# Substitutions in a minibinder against EIIAB-Man

A methionine amid nonpolar helical side chains marks this site on EIIAB-Man from Bacillota. The binder is a 64-residue protein with two helices and a short tail. All structures and outcomes here are computed predictions, with no affinity measurements behind them.

Target sequence, possibly a single domain: MIGTIITGHGMFASGMLSSLKLIVGEMENIFAVDFSPENSPEDLEKELKQVLKKLSLCDSIVIFTDIMGGTPFKTSVTLTVELKNCYIIYGTNLPLLLEFSMLEKENNDMISLINQCISTGKEQMRLFQFKKFDFTEENYEDGI

Starting binder: SPIARQLAFLRRLYAFVRRRGAAALRAAGGGRDPALVRNVRRRVRILRTLLRNAIRISRFEVPE

Predicted complex (target, then binder):
């Protein structure tokens, strides 16, 4: 059983979790922890500690952060440095999280799984480039 | 190719959402919860639409 935390600046975490739930549905053992302007680093630390306690029965915990060196990232490192089964990612995007949601995690090499998620996150970031010639649009349906 | 990998990702996601939706409906007694049925159908429809549009759009993108 794998516990998941998303944490980042502003509403990064709650926004990502909102998108995940819309696309893949309800998930267990996943928490979003926002670091918003009204929060001190101390507030963030308290909330992260509480979430880590809720996930204490999980075999592994993965913490997805927005940017390296930010308070969410640094606090996550500090709180988990003595734990054997915690993994911290920075540079998180939505495709990375979606890949993680899809992967089979039982009896798994967590580093290999995480590296696959990172690879997908990188691959799904592209500049869209039209061919030289404009296209005639066919009917496209909006996704929601 | 990068385009092929992007489409493969969406195909895997669509298949996953379908499987997860079917499992959720079985666990809840096969459609006795109308809201659950609507939500599962909505997610499957979203992913089918995303995949269909991505395939069509890829025809206009510079290939690699």
């Amino acid at each position: 059983m794998i516990g998941t935390i998303i944490t980042g600046h502003g509403m990064f975490a709650s926004g990502m979790l909102s998108s995940l739930k819309l696309i893949v549905g309800e998930m267990e053992n996943i928490f979003a922890v926002d670091f918003s302007p009204e929060n001190s680093p101390e507030d963030l630390e308290k909330e992260l500690k509480q979430v880590l306690k809720k996930l204490s029965l999980c075999d592994s915990i993965v913490i997805f952060t927005d940017i390296m060196g930010g308070t969410p990232f640094k606090t996550s490192v500090t709180l988990t440095v003595e734990l054997k089964n915690c993994y911290i990612i920075y540079g998180t995007n939505l495709p990375l999280l979606l890949e993680f949601s899809m992967l089979e995690k039982e009896n798994n090499d967590m580093i290999s799984l995480i590296n696959q998620c990172i690879s997908t996150g990188k691959e799904q970031m592209r500049l869209f480039q039209f061919k030289k010639f404009d296209f005639t649009e066919e009917n496209y349906e909006d996704g929601i | 190719s990068p385009i092929a990998r992007q489409l493969a990702f969406l195909r895997r996601l669509y298949a996953f959402v379908r499987r997860r939706g079917a499992a959720a409906l079985r666990a809840a007694g096969g459609g006795r919860d109308p809201a659950l049925v609507r939500n599962v159908r909505r997610r499957v429809r979203i992913l089918r639409t995303l995949l269909r549009n991505a395939i069509r759009i890829s025809r206009f993108e510079v290939p690699e």

On binder helix 1, Phe9, Leu13 and Phe16 meet that methionine, target Met102, while Arg5 and Arg12 pair with target Glu123 and Glu99. Helix 2 touches the target near Leu22, and its end and the tail follow target Phe128 to Lys131. Substitutions are always in the binder, and each variant is compared with the template, the best design so far.

## Variant 1

Pro2→Gln + Arg20→Lys + Leu47→Ala ranks better and becomes the template. Gln2 stays against target Arg126 and adds a hydrogen bond to the Glu123 backbone, which proline cannot donate. Lys20 preserves the bonds to the backbone of target Val24 and Glu26, and Ala47 gives up a marginal contact with target Ile23. The added bond may help, but no substitution is isolated.

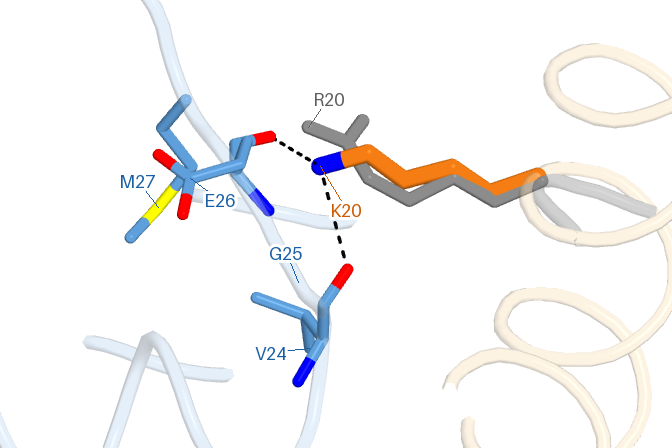
Arg20→Lys near target Val24 and Glu26, with the old side chain gray, the new one orange and target residues blue. In every panel, a dashed line is a polar contact in that particular model; the text follows the consensus of the predictions, so the two can differ.

## Variant 2

Arg12→Asp + Phe16→Asn + Arg43→His scores far below the template. Asp12 loses the salt bridge to target Glu99, and polar Asn16 keeps target Met102 but leaves Val24. On helix 2, His43 bonds to the backbone of target Leu22 but no longer lies against Ile23 or Val24. Any of these losses could contribute.

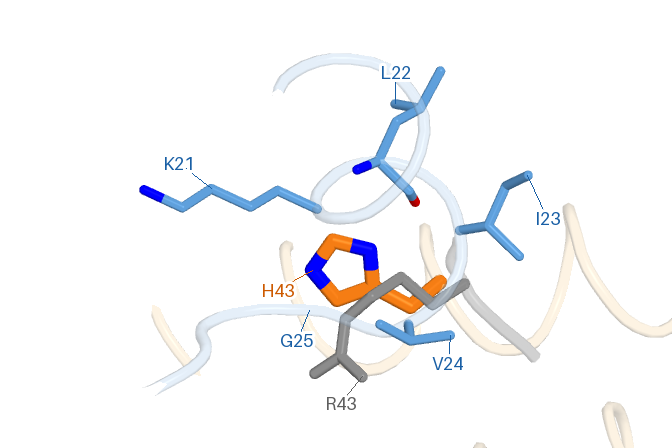
Arg43→His beside target Lys21 to Gly25.

## Variant 3

Leu13→Met + Arg43→Ser + Glu61→Tyr is predicted to bind worse. Met13 retains leucine's nonpolar partners. Small Ser43 trades packing along target Leu22 to Gly25 for a bond to the Leu22 backbone, and Tyr61, in the tail, loses the salt bridge to target Arg126. These last two substitutions seem the likelier causes.

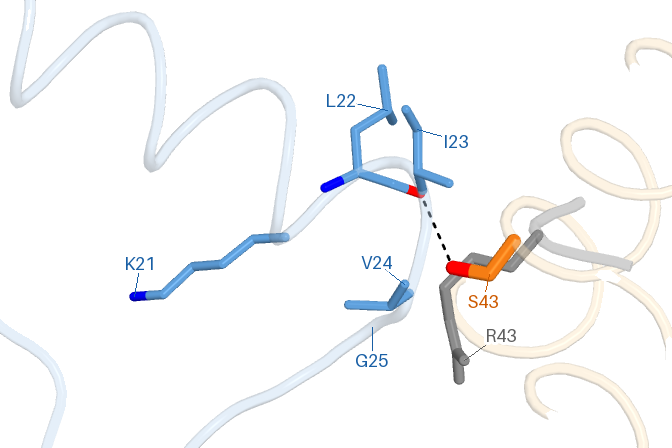
Arg43→Ser with target Lys21 to Gly25.

## Variant 4

Lys20→Arg + Phe60→Ile + Glu64→Asp is predicted to be harmless, with no gain, so the template stays. Arg20 bonds as lysine does, and Ile60 keeps both the packing against target Phe130 and the backbone pairing with Lys131. Terminal Asp64 gains a salt bridge to target Arg126, while binder Val17 loses contact with target Val24.

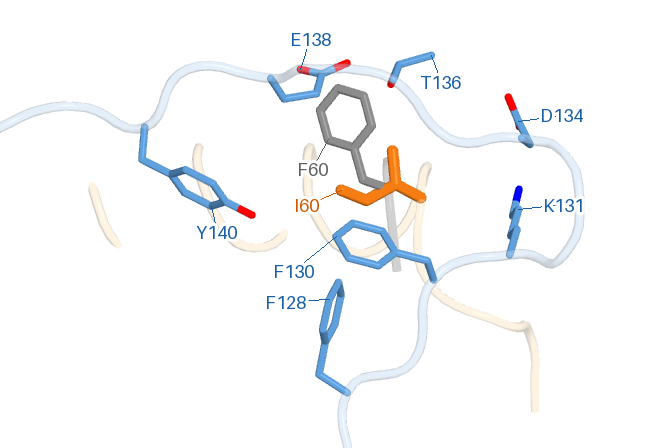
Phe60→Ile near target Phe128, Phe130 and Lys131.

## Variant 5

Phe60→Tyr ranks level with the template and is not retained. At the end of helix 2, Tyr60 loses contact with target Phe130 but keeps its backbone bond to Lys131. The main chain may matter more here than the ring.

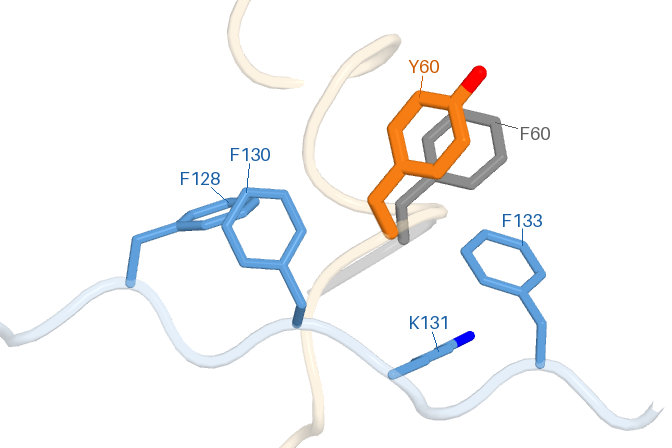
Phe60→Tyr alongside target Phe128, Phe130, Lys131 and Phe133.

## Variant 6

Arg12→Leu is predicted to be harmful. The salt bridge to target Glu99 disappears, and leucine only grazes target Met102. Together with variant 2, this single substitution suggests that the position needs a positive charge within reach of the glutamate.

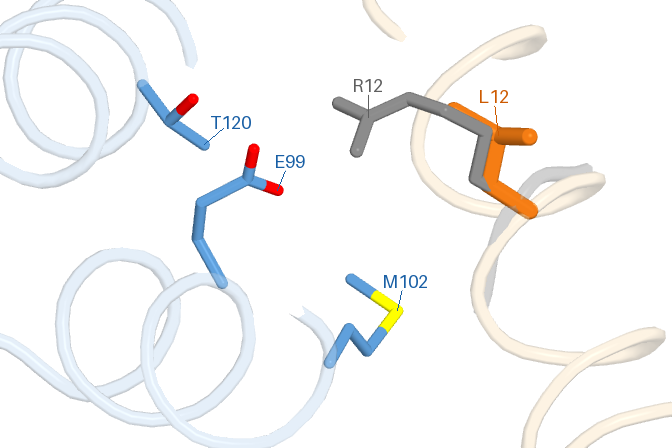
Arg12→Leu near target Glu99, Met102 and Thr120.

## Variant 7

Ala24→Glu scores above the template and is carried forward. This helix 1 alanine has no stable target contact, and the glutamate merely brushes target Glu26, which is also acidic. Some packing is lost elsewhere, so the contacts do not explain the gain.

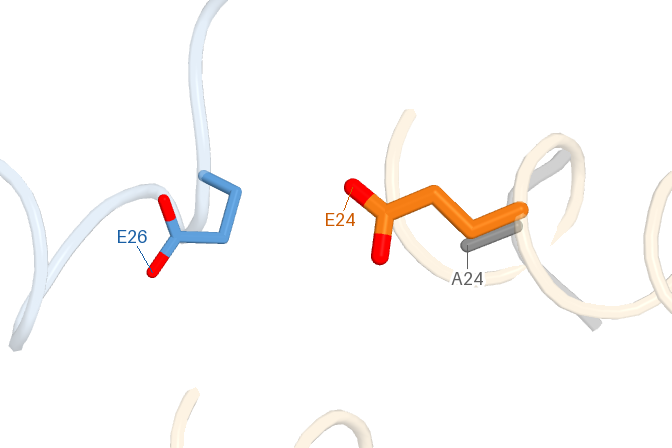
Binder Ala24→Glu beside target Glu26.

## Variant 8

Phe16→Ile ranks far worse. Isoleucine still touches target Met102 but no longer reaches target Val24. Hydrophobicity alone therefore seems insufficient: the aromatic ring probably spans a gap that a shorter, branched side chain cannot.

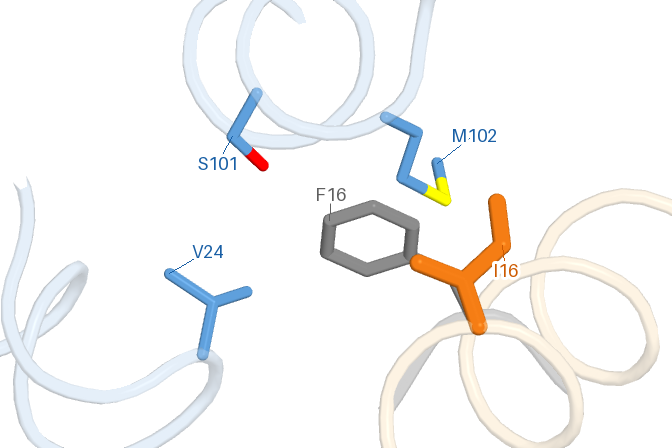
Phe16→Ile with target Val24, Ser101 and Met102.

## Variant 9

Phe16→Leu + Glu61→Phe + Glu64→Asp scores below the template. Leu16 also misses target Val24. Phe61 stays against target Phe128 but cannot form a salt bridge with Arg126, although binder Asp64 now does. Either loss may outweigh that addition.

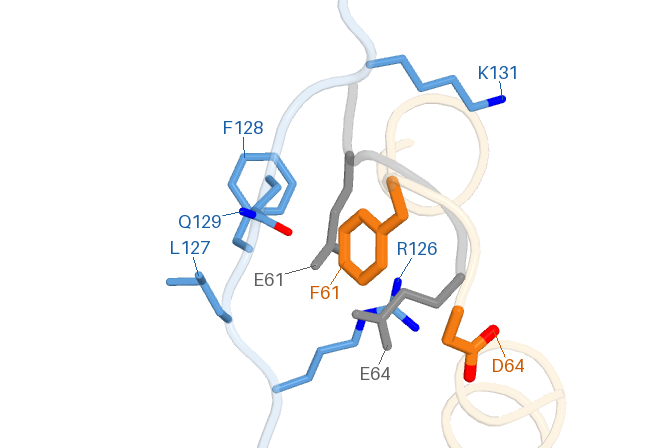
Glu61→Phe + Glu64→Asp near target Arg126, Phe128 and Lys131.

## Variant 10

Phe16→Leu + Glu61→Asp is predicted to be highly damaging. Leu16 again loses target Val24, whereas Asp61 keeps target Arg126 and Phe128 and adds a bond to the Gln129 backbone. The missing ring is the likelier cause, though the contacts do not clearly explain why the drop exceeds that of variant 9.

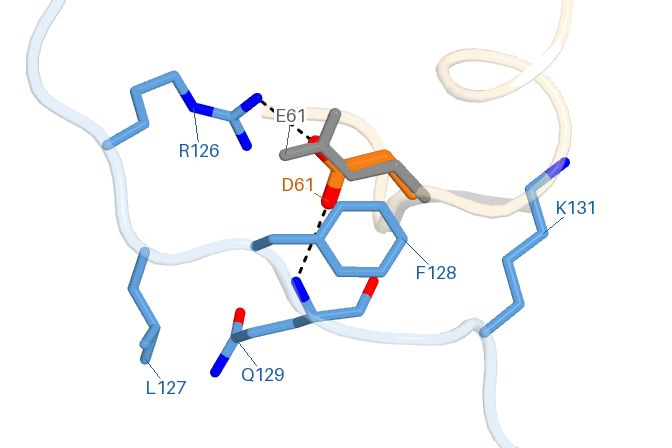
Glu61→Asp beside target Arg126, Phe128 and Gln129.

## Variant 11

Leu13→His + Phe60→Asn + Val62→Ile is predicted to bind far worse. The binder cannot be placed reliably, so its new contacts are unknown. In the template, Leu13 sits among target Ile23, Leu98 and Met102, while Phe60 and Val62 pair with the backbone of target Lys131 and Gln129. Polar histidine plausibly suits the nonpolar patch poorly, but its effect cannot be separated from the others.

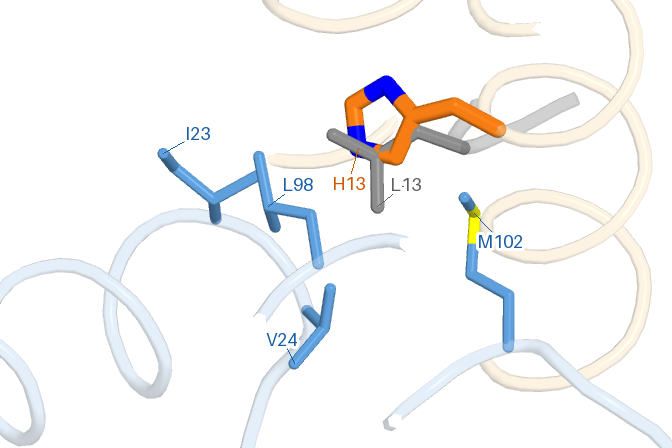
Leu13→His with target Ile23, Val24, Leu98 and Met102.

## Variant 12

Ile57→Leu + Glu64→Asp is predicted to be advantageous, and both enter the template. On helix 2, Leu57 largely withdraws from target Phe128. Asp64 rests against target Arg126 and forms a salt bridge, where the longer glutamate hardly made contact. That pairing may help, but Asp64 also occurs in variants 4 and 9 without a net gain and is never tested alone.

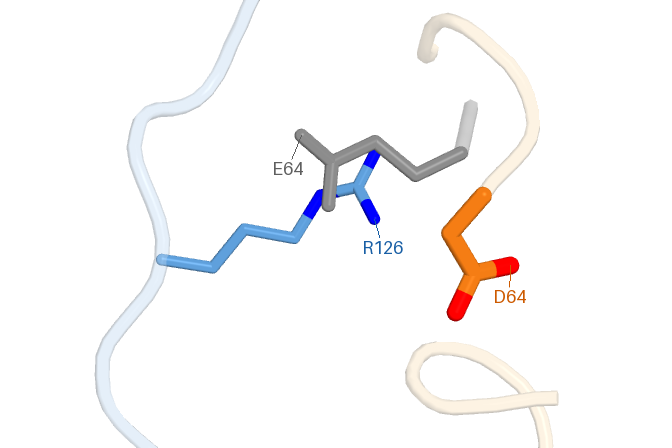
Glu64→Asp next to target Arg126.

## Variant 13

Gln2→Asp + Arg45→Tyr + Ile46→Ser ranks worse. Asp2 gains a salt bridge to target Arg126 but, lacking glutamine's amide donor, loses the bonds to the backbone of target Glu123 and Met125. On helix 2, Ser46 gives up packing against target Leu22, and position 45 has no lasting target contact either way. The lost bonds or packing could be responsible.

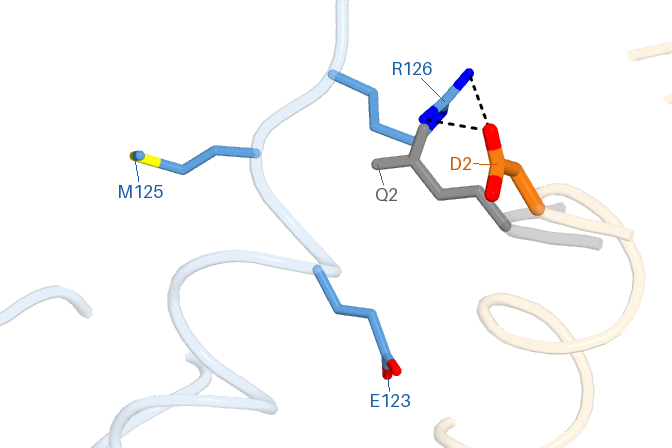
Gln2→Asp near target Glu123, Met125 and Arg126.

## Variant 14

Arg5→Val + Arg42→Ala + Glu61→Ile is predicted to be harmful. Val5 and Ile61 still touch target Glu123 and Phe128, respectively, but the salt bridges to target Glu123 and Arg126 are gone from these positions. Neither residue at binder position 42 engages the target steadily, so lost charge pairing is the likelier explanation.

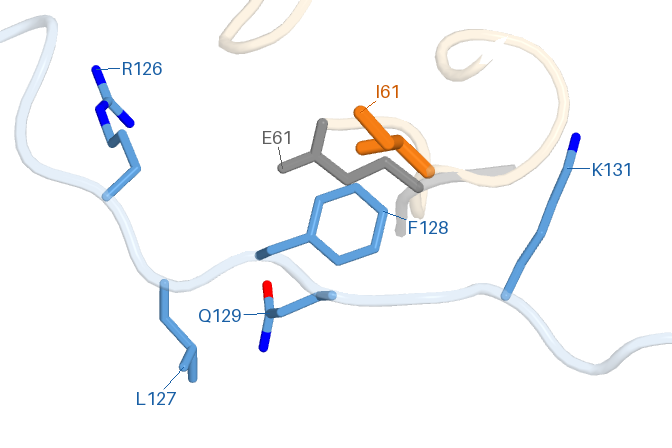
Glu61→Ile alongside target Arg126 and Phe128.

## Variant 15

Arg43→Asp + Arg59→Glu scores far below the template. Arg43 lies along target Ile23 to Gly25 and bonds to the Val24 backbone, whereas Asp43 only skims this stretch. Glu59 keeps its backbone bond to target Lys131. A short, acidic side chain probably suits the carbonyls at the target's helix end poorly, although either charge reversal may contribute.

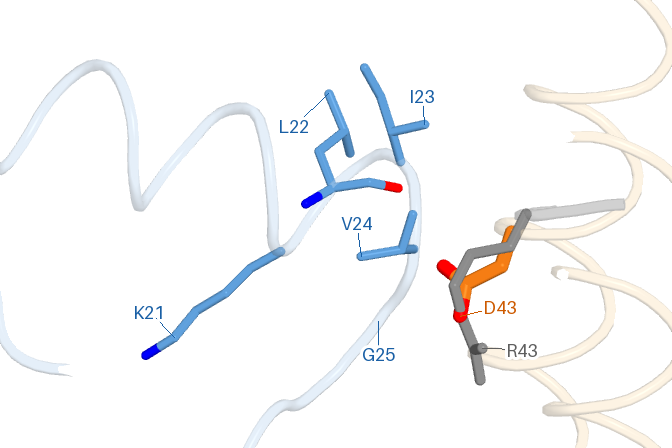
Arg43→Asp beside target Lys21 to Gly25.

## Variant 16

Leu7→Ile is predicted to be tolerated, ranking about the same, and is not retained. Neither side chain at this helix 1 position makes sustained target contact, consistent with the neutral result.

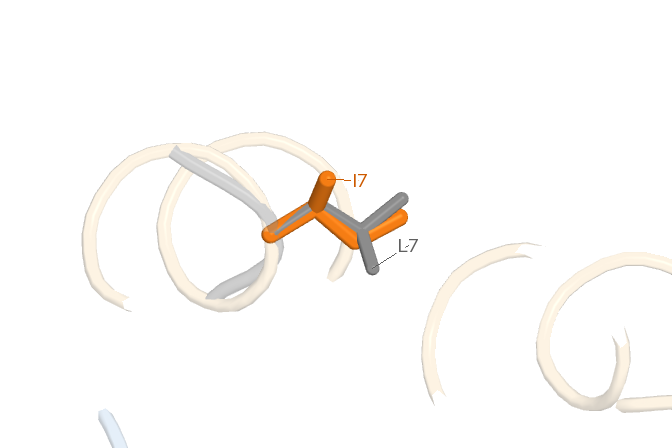
Leu7→Ile, with no target residue near enough to be drawn.

## The best design and what the target favors

The best design is variant 12, which ranks far better than the start and has a confidently predicted interface. It carries Pro2→Gln + Arg20→Lys + Ala24→Glu + Leu47→Ala + Ile57→Leu + Glu64→Asp.

Final binder: SQIARQLAFLRRLYAFVRRKGAAELRAAGGGRDPALVRNVRRRVRIARTLLRNAIRLSRFEVPD

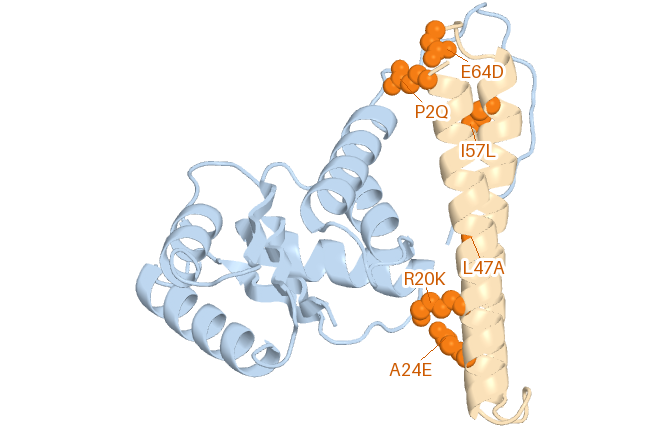
The final complex, with the target pale blue, the binder pale orange and side chains that differ from the start as orange spheres.

The predictions favor a nonpolar binder face of Phe9, Leu13 and Phe16 around target Met102. The evidence is strongest for the ring at position 16, which also reaches target Val24; Phe9 is never varied.

Around this core, they favor complementary charges: binder Arg12 for target Glu99, binder Arg5 for target Glu123, and acidic tail residues 61 and 64 for target Arg126. Of these, only Arg12 is tested alone. The target backbone appears best served by long hydrogen-bond donors, namely binder Gln2, Arg43, and lysine or arginine at 20. Binder positions 60 and 62 pair through their main chain, with isoleucine or tyrosine tolerated at 60. Glutamate is favored at binder position 24 for reasons that remain unclear.

The predictions argue against smaller side chains at 16 and loss of the charge at 12. Less directly, from combined substitutions, they also disfavor a polar residue at 13, short side chains at 43, and uncharged residues at 5 and 61.